The binder covered a mostly helical face of ribosomal RNA large subunit methyltransferase H from Maricaulis maris, along with neighboring loops. This surface mixed nonpolar side chains with polar and charged ones, and the 67-residue minibinder lay against it with two helices.

Target sequence: MRLRVAALGRIKSGPERTLVDDYLDRGTATGRAIGLGPFAESEIDTRSLKSSSDESRALAAGLDPGARIVLLDERGKALNSRQLARQIGQWRDEGCREAVFCIGGADGHDRSQLPQPDLMLSFGPAVFPHKLVRVMLAEQLYRAVSILAGTPYHRD

Starting binder sequence: SKEDALRDIERDERKLAAILKKSFEDELEERIDSMTEEDIDRLEAEYREAKKVLKERFKNKLLEVLQ

This is the structural model for those sequences.
Amino acid sequence: MRLRVAALGRIKSGPERTLVDDYLDRGTATGRAIGLGPFAESEIDTRSLKSSSDESRALAAGLDPGARIVLLDERGKALNSRQLARQIGQWRDEGCREAVFCIGGADGHDRSQLPQPDLMLSFGPAVFPHKLVRVMLAEQLYRAVSILAGTPYHRD
Amino acid sequence: SKEDALRDIERDERKLAAILKKSFEDELEERIDSMTEEDIDRLEAEYREAKKVLKERFKNKLLEVLQ
Repeated sequence: MRLRVAALGRIKSGPERTLVDDYLDRGTATGRAIGLGPFAESEIDTRSLKSSSDESRALAAGLDPGARIVLLDERGKALNSRQLARQIGQWRDEGCREAVFCIGGADGHDRSQLPQPDLMLSFGPAVFPHKLVRVMLAEQLYRAVSILAGTPYHRD
Repeated sequence: SKEDALRDIERDERKLAAILKKSFEDELEERIDSMTEEDIDRLEAEYREAKKVLKERFKNKLLEVLQ
């Protein structure tokens, strides 16, 4: 099952770019033996997008039918790495082809422009810099896949 | 190993904390001349809350490895 981070705006260079690439590469390497990956990133150019509705429509346009959709939203669930690993493992075992983790703009998601998400995920009540949110998500995906790789597959 | 996982978590925590601090310092430096006292207080409060959340996530990652 592919894992993809769908984000608004580009990270061109700097420590955030390095860390996101490193986590996605480590996640891809770790997931290979357990049917997870590749870990990918899609960056949406926002320079011509004027509203959260435009941004959410652009995110939705990149979603394939049958993909598992995760929205990062401050009102979402605060899952730890084990809880997120269980969810990812379940989707893989159900035969899902892709799970997409969507990061919205500064004004959040316009839910009217997005399909019903399979999960809403939160990093807690704090406001984080946008580039750091992408790093934190990539890290959490890597930690989740590392947990799955450290445990045997369960058939029950 | 558990020791390797703990070392990675600690290293990554230091990197995330440094990025957050740098982002706060850069925003303050860029905007200070156009900010009110209320704007500064709000930015500082956002940074303080973000630090608290990062520290809590770090503690939880350590606990997950030690369990």

Every structure and outcome described here was computed, not measured. Each variant made replacements in the template, the best binder up to that point, and was compared with it.

## Variant 1: position 46

Glu46 to Ala, in helix 2, was predicted to be deleterious. The glutamate had only grazed the target's Val127, and alanine made no lasting contact. So small a loss did not readily explain the result. Glu46 stayed.

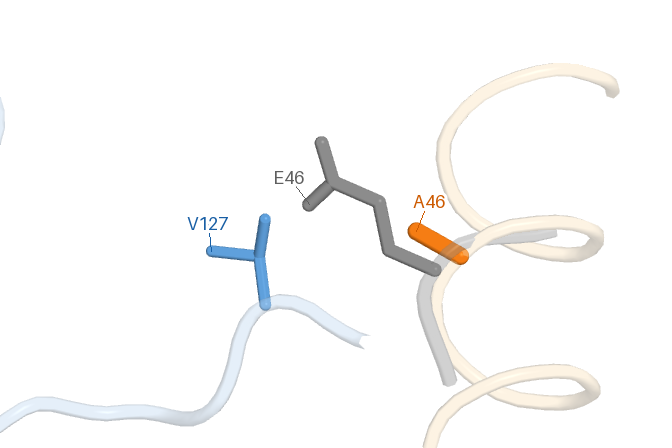
Glu46 to Ala near target Val127, with the old side chain gray, the new one orange and target residues blue. Each close-up shows one of several predicted models, with close polar atoms joined by dashes; the text goes by what most predictions agree on, which may be fewer bonds.

## Variant 2: positions 12 and 57

Asp12 to Ser in helix 1, with Arg57 to Ala in helix 2, was predicted to diminish binding sharply. Asp12 had hydrogen-bonded to target Tyr23 and formed a salt bridge with Arg26, while Arg57 had rested on target Phe123 and Met136 and hydrogen-bonded to Gln140. The variant could not be placed reliably on the target, and neither replacement could be singled out. Both were dropped.

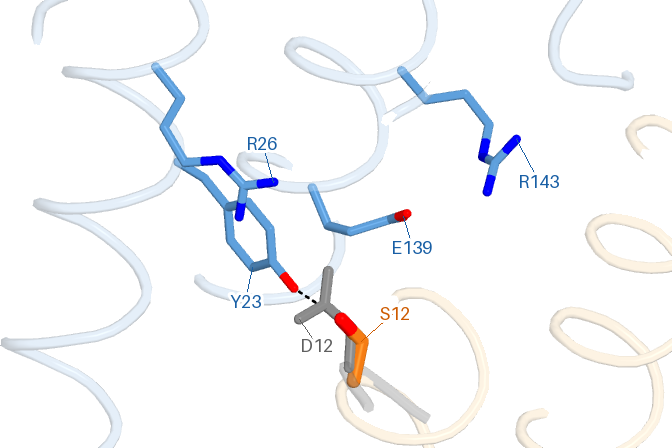
Asp12 to Ser, with target Tyr23, Arg26, Glu139 and Arg143.

## Variant 3: positions 17 and 49

Ala17 to Leu in helix 1 and Glu49 to Lys in helix 2 were together expected to enhance affinity. Position 17 stayed clear of the target. Lys49 kept the glutamate's contact with target Ala126 and also reached Pro125, while the binder's Lys61 gained a hydrogen bond to target Gln140. Lysine's long chain may have suited the loop, or leucine may have steadied the binder itself. Both entered the template, their contributions unresolved.

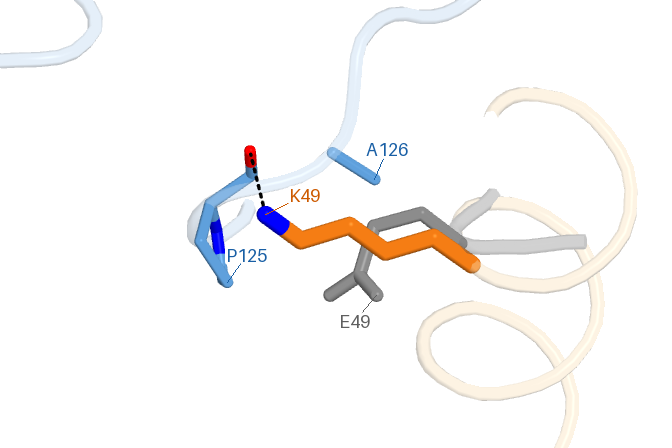
Glu49 to Lys beside target Pro125 and Ala126.

## Variant 4: positions 19 and 64

Combining Ile19 to Tyr in helix 1 with Glu64 to Gln in helix 2 was far inferior by the score. Isoleucine had nestled against target Pro15, Glu16 and Leu132, but tyrosine retained only Glu16. Position 64 left target His154 and merely brushed Arg143. Packing had thinned at both sites, and the pair was discarded.

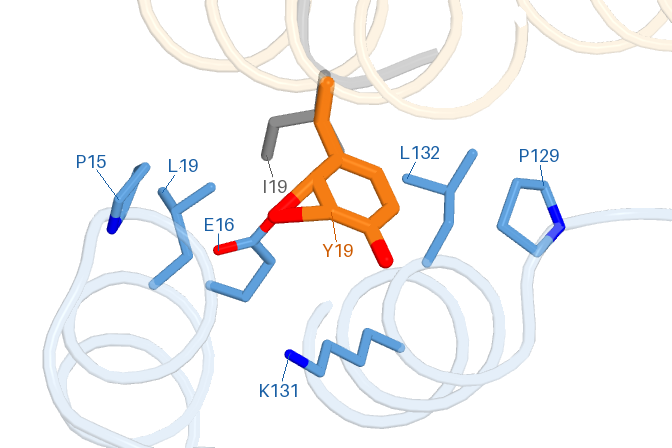
Ile19 to Tyr, with target Pro15, Glu16 and Leu132 among the residues drawn.

## Variant 5: position 50

Ala50 to Glu, in helix 2, was predicted to be neutral. Glutamate kept alanine's contact with target Phe128 and added Val127. There was apparently room for a longer, charged side chain, but no advantage, so Ala50 remained.

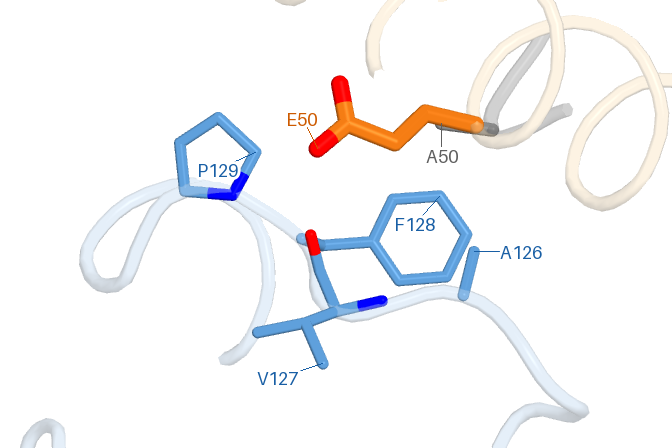
Ala50 to Glu against target Ala126, Val127, Phe128 and Pro129.

## Variant 6: position 64

Glu64 to Met left predicted binding about the same. Methionine lay against target Ser81 and Arg82 instead of His154, which suggested that a negative charge was not essential here. The template was unchanged.

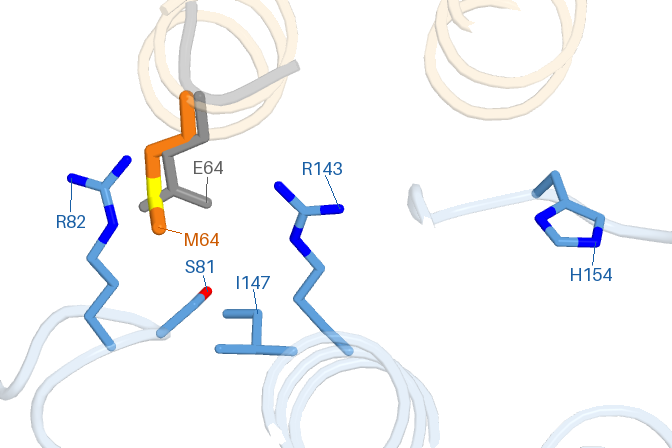
Glu64 to Met near target Ser81, Arg82 and His154.

## Variant 7: position 19

On its own, Ile19 to Tyr was neutral by the score and was not adopted. Tyrosine gave up target Pro15 but stayed against Glu16 and Leu132 and hydrogen-bonded to Glu16, plausibly an even trade. The large drop in variant 4 therefore seemed to stem from Gln64 or from the combination.

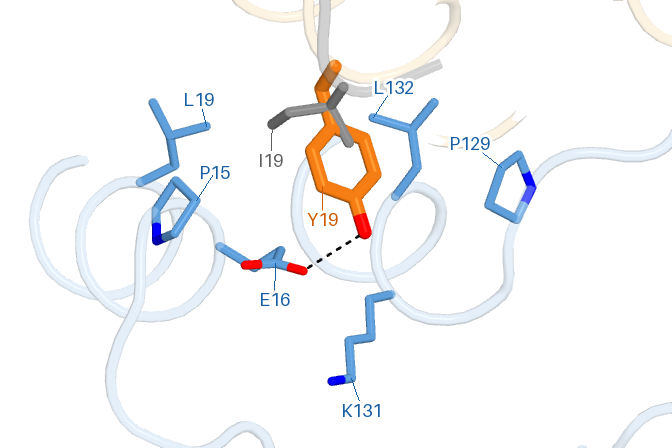
Ile19 to Tyr beside target Pro15, Glu16, Leu19 and Leu132.

## Variant 8: positions 49 and 54

Lys49 to Val with Leu54 to Trp, both in helix 2, was expected to reduce affinity greatly. The shorter valine touched target Ala126 but no longer Pro125. Tryptophan met target Met136 as leucine had, and the binder's Lys61 lost its hydrogen bond to target Gln140. The bulky ring may have displaced the helix, though its effect was not isolated. Neither replacement was kept.

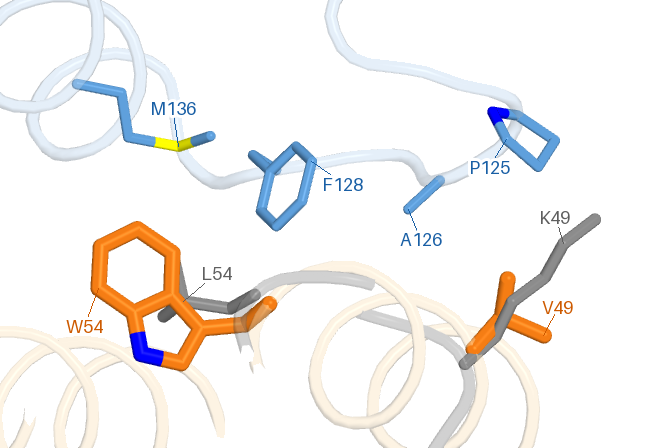
Lys49 to Val and Leu54 to Trp, with target Pro125, Ala126, Phe128 and Met136.

## Variant 9: position 16

Leu16 to Tyr, in helix 1, was predicted to diminish binding. Leucine had sat on target Leu132 and Val135. Tyrosine additionally reached Leu19, Tyr23 and Met136 and hydrogen-bonded to Tyr23. However, the binder's Asp12, Val53 and Arg57 lost packing against target Tyr23, Pro125 and Phe123, respectively. The larger ring probably made its contacts at the expense of the overall fit, and Leu16 was retained.

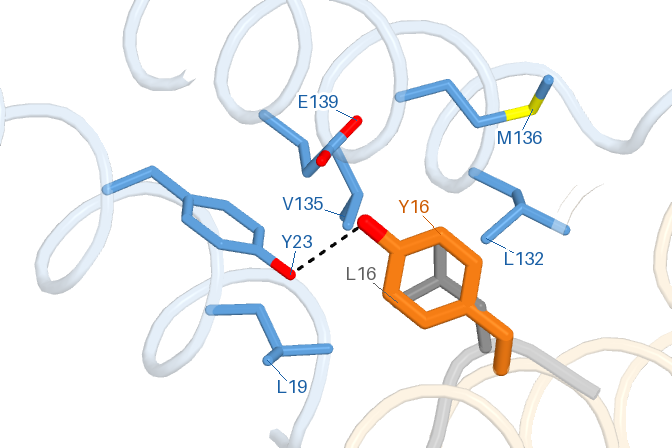
Leu16 to Tyr among target Leu19, Tyr23, Leu132, Val135 and Met136.

## Variant 10: position 65

Val65 to Ile, near the end of helix 2, was superior by the score and joined the template. Valine had leaned on target Tyr153, which isoleucine only skimmed, so direct packing did not explain the gain. The backbone of the binder's Glu64 acquired a hydrogen bond to target Arg82, perhaps because the helix end had settled differently.

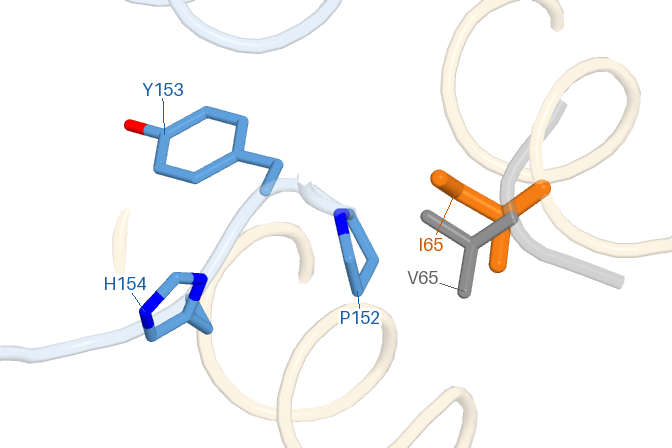
Val65 to Ile next to target Pro152, Tyr153 and His154.

## Variant 11: positions 11 and 67

Arg11 to Asp in helix 1, plus Gln67 to Ala at the binder's tail, was predicted to be deleterious. Arg11 had been close to the like-charged target Arg26, but aspartate formed no lasting interaction in its place. Position 67 had no stable contact before or after. The contacts left the decline unexplained, and both replacements were set aside.

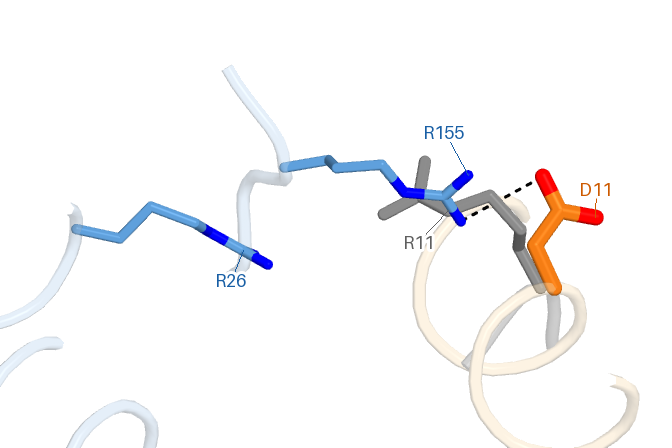
Arg11 to Asp, with target Arg26 and Arg155.

## Variant 12: position 58

Phe58 to Val, in helix 2, was expected to reduce affinity. The ring had pressed against target Glu139, which valine did not reach. The binder's Leu54 also lost target Met136, and its Lys61 lost the hydrogen bond to target Gln140. Phenylalanine's bulk seemed to support this whole stretch, and it stayed.

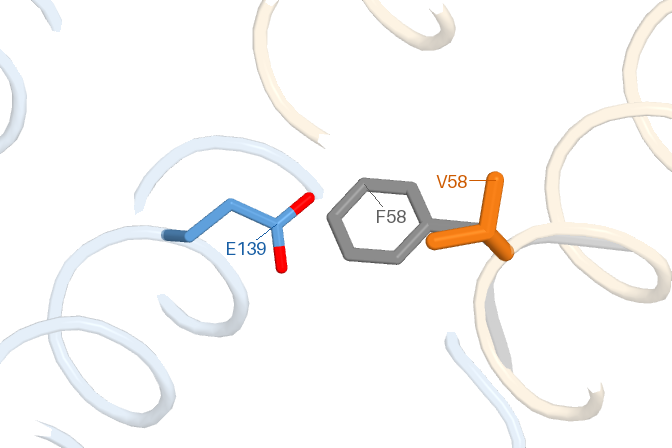
Phe58 to Val opposite target Glu139.

## Variant 13: positions 12 and 61

Asp12 to Met together with Lys61 to Glu, in helix 2, was predicted to be strongly deleterious. Methionine lay against target Tyr23 and Glu139 but lacked aspartate's hydrogen bonds to Tyr23 and Tyr153. Glu61 still hydrogen-bonded to target Gln140, yet put a negative charge beside Glu139, lysine's former salt-bridge partner. Either change could have been costly, and neither was carried forward.

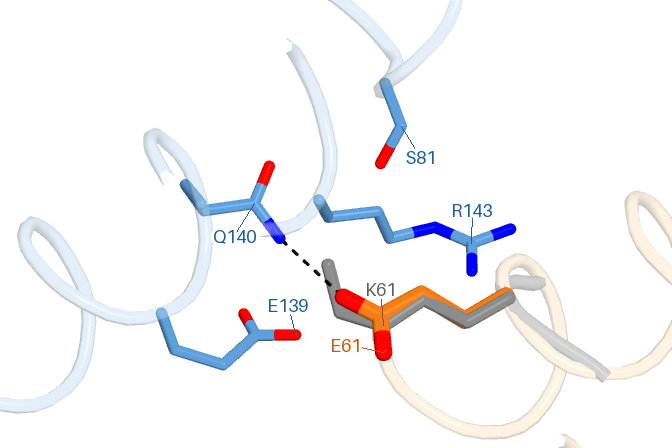
Lys61 to Glu, with target Ser81, Glu139, Gln140 and Arg143.

## Variant 14: position 5

Ala5 to Leu, early in helix 1, made no clear difference to predicted binding. Alanine had touched target Pro152 and Tyr153, whereas leucine held no persistent contact, and the binder's Ile9 also lost Tyr153. This packing appeared to contribute little. The template kept Ala5.

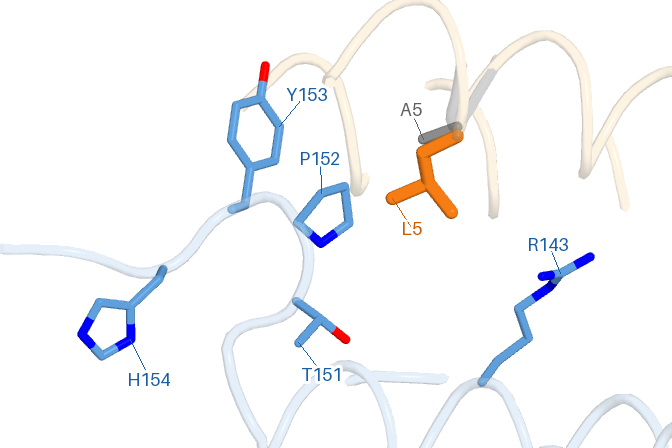
Ala5 to Leu near target Pro152, Tyr153 and His154.

## Variant 15: position 15

Lys15 to Glu, in helix 1, was inferior by the score and was not kept. Both side chains rested on target Leu19, and glutamate added a salt bridge to Arg155. The contacts did not account for the decline, although exposed salt bridges often yield little because water competes for both charges.

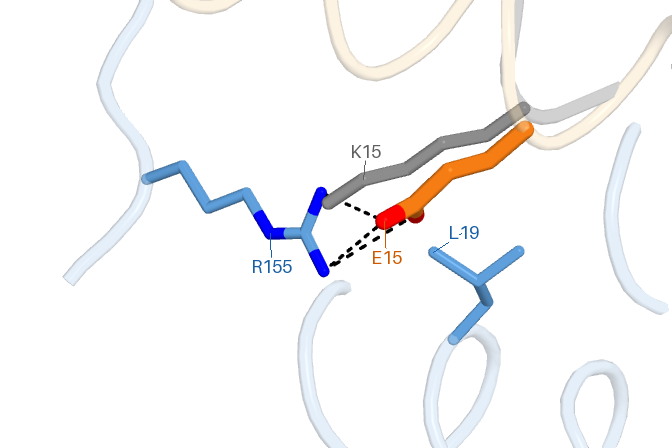
Lys15 to Glu, with target Leu19 and Arg155.

## Variant 16: position 12

Asp12 to Ser alone was predicted to boost binding and was adopted. Serine preserved the hydrogen bond to target Tyr23 and exchanged the one to Tyr153 for Arg143. The binder's Leu16 also reached target Met136, and its Gln67 hydrogen-bonded to target Arg82. A small, uncharged hydroxyl may have fitted better near the target's acidic Glu139. In hindsight, losing Arg57 was the likelier trouble in variant 2, although that variant had a different template.

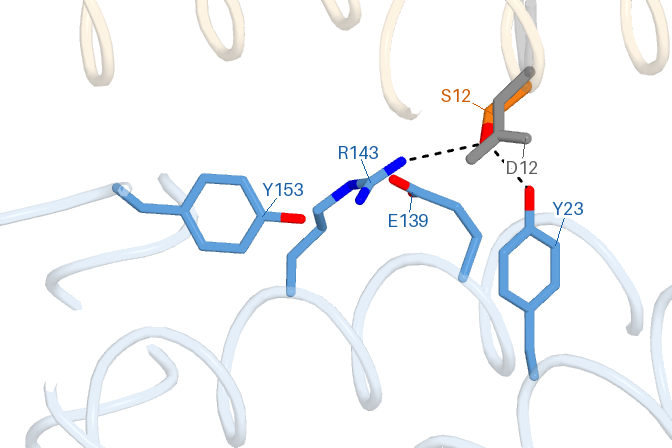
Asp12 to Ser among target Tyr23, Glu139, Arg143 and Tyr153.

## The resulting design

Variant 16 was the best overall, carrying Asp12 to Ser, Ala17 to Leu, Glu49 to Lys and Val65 to Ile. It was far superior to the starting binder by the score, and its interface was predicted with confidence.

Final binder sequence: SKEDALRDIERSERKLLAILKKSFEDELEERIDSMTEEDIDRLEAEYRKAKKVLKERFKNKLLEILQ

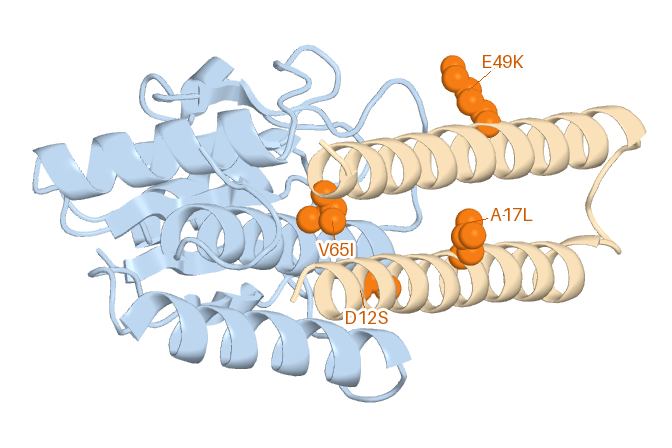
The final complex, with the target pale blue, the binder pale orange and side chains that differ from the start as orange spheres.

## What the predictions favored

The predictions favored nonpolar binder residues over the target patch formed by Phe128, Pro129, Leu132, Val135 and Met136. Leu16, Ile19, Leu20, Ala50, Val53 and Leu54 covered it, with the large Phe58 alongside against target Glu139. Positions 19 and 50 tolerated tyrosine and glutamate, respectively.

Around that patch, the binder did best with a small hydrogen-bonding residue at position 12, facing target Tyr23 and Arg143. Its long, basic Arg57 and Lys61 both reached target Gln140, Lys61 paired with target Glu139, and Lys49 met target Pro125, though these positions were only varied alongside others. Isoleucine was preferred to valine at position 65, beside target Tyr153.

The predictions argued against tyrosine at 16, valine at 58, alanine at 46 and glutamate at 15. They also cast doubt, through paired replacements only, on tryptophan at 54, glutamine at 64, removing Arg57 and reversing the charge at 61. Added contacts alone were a poor guide to predicted affinity.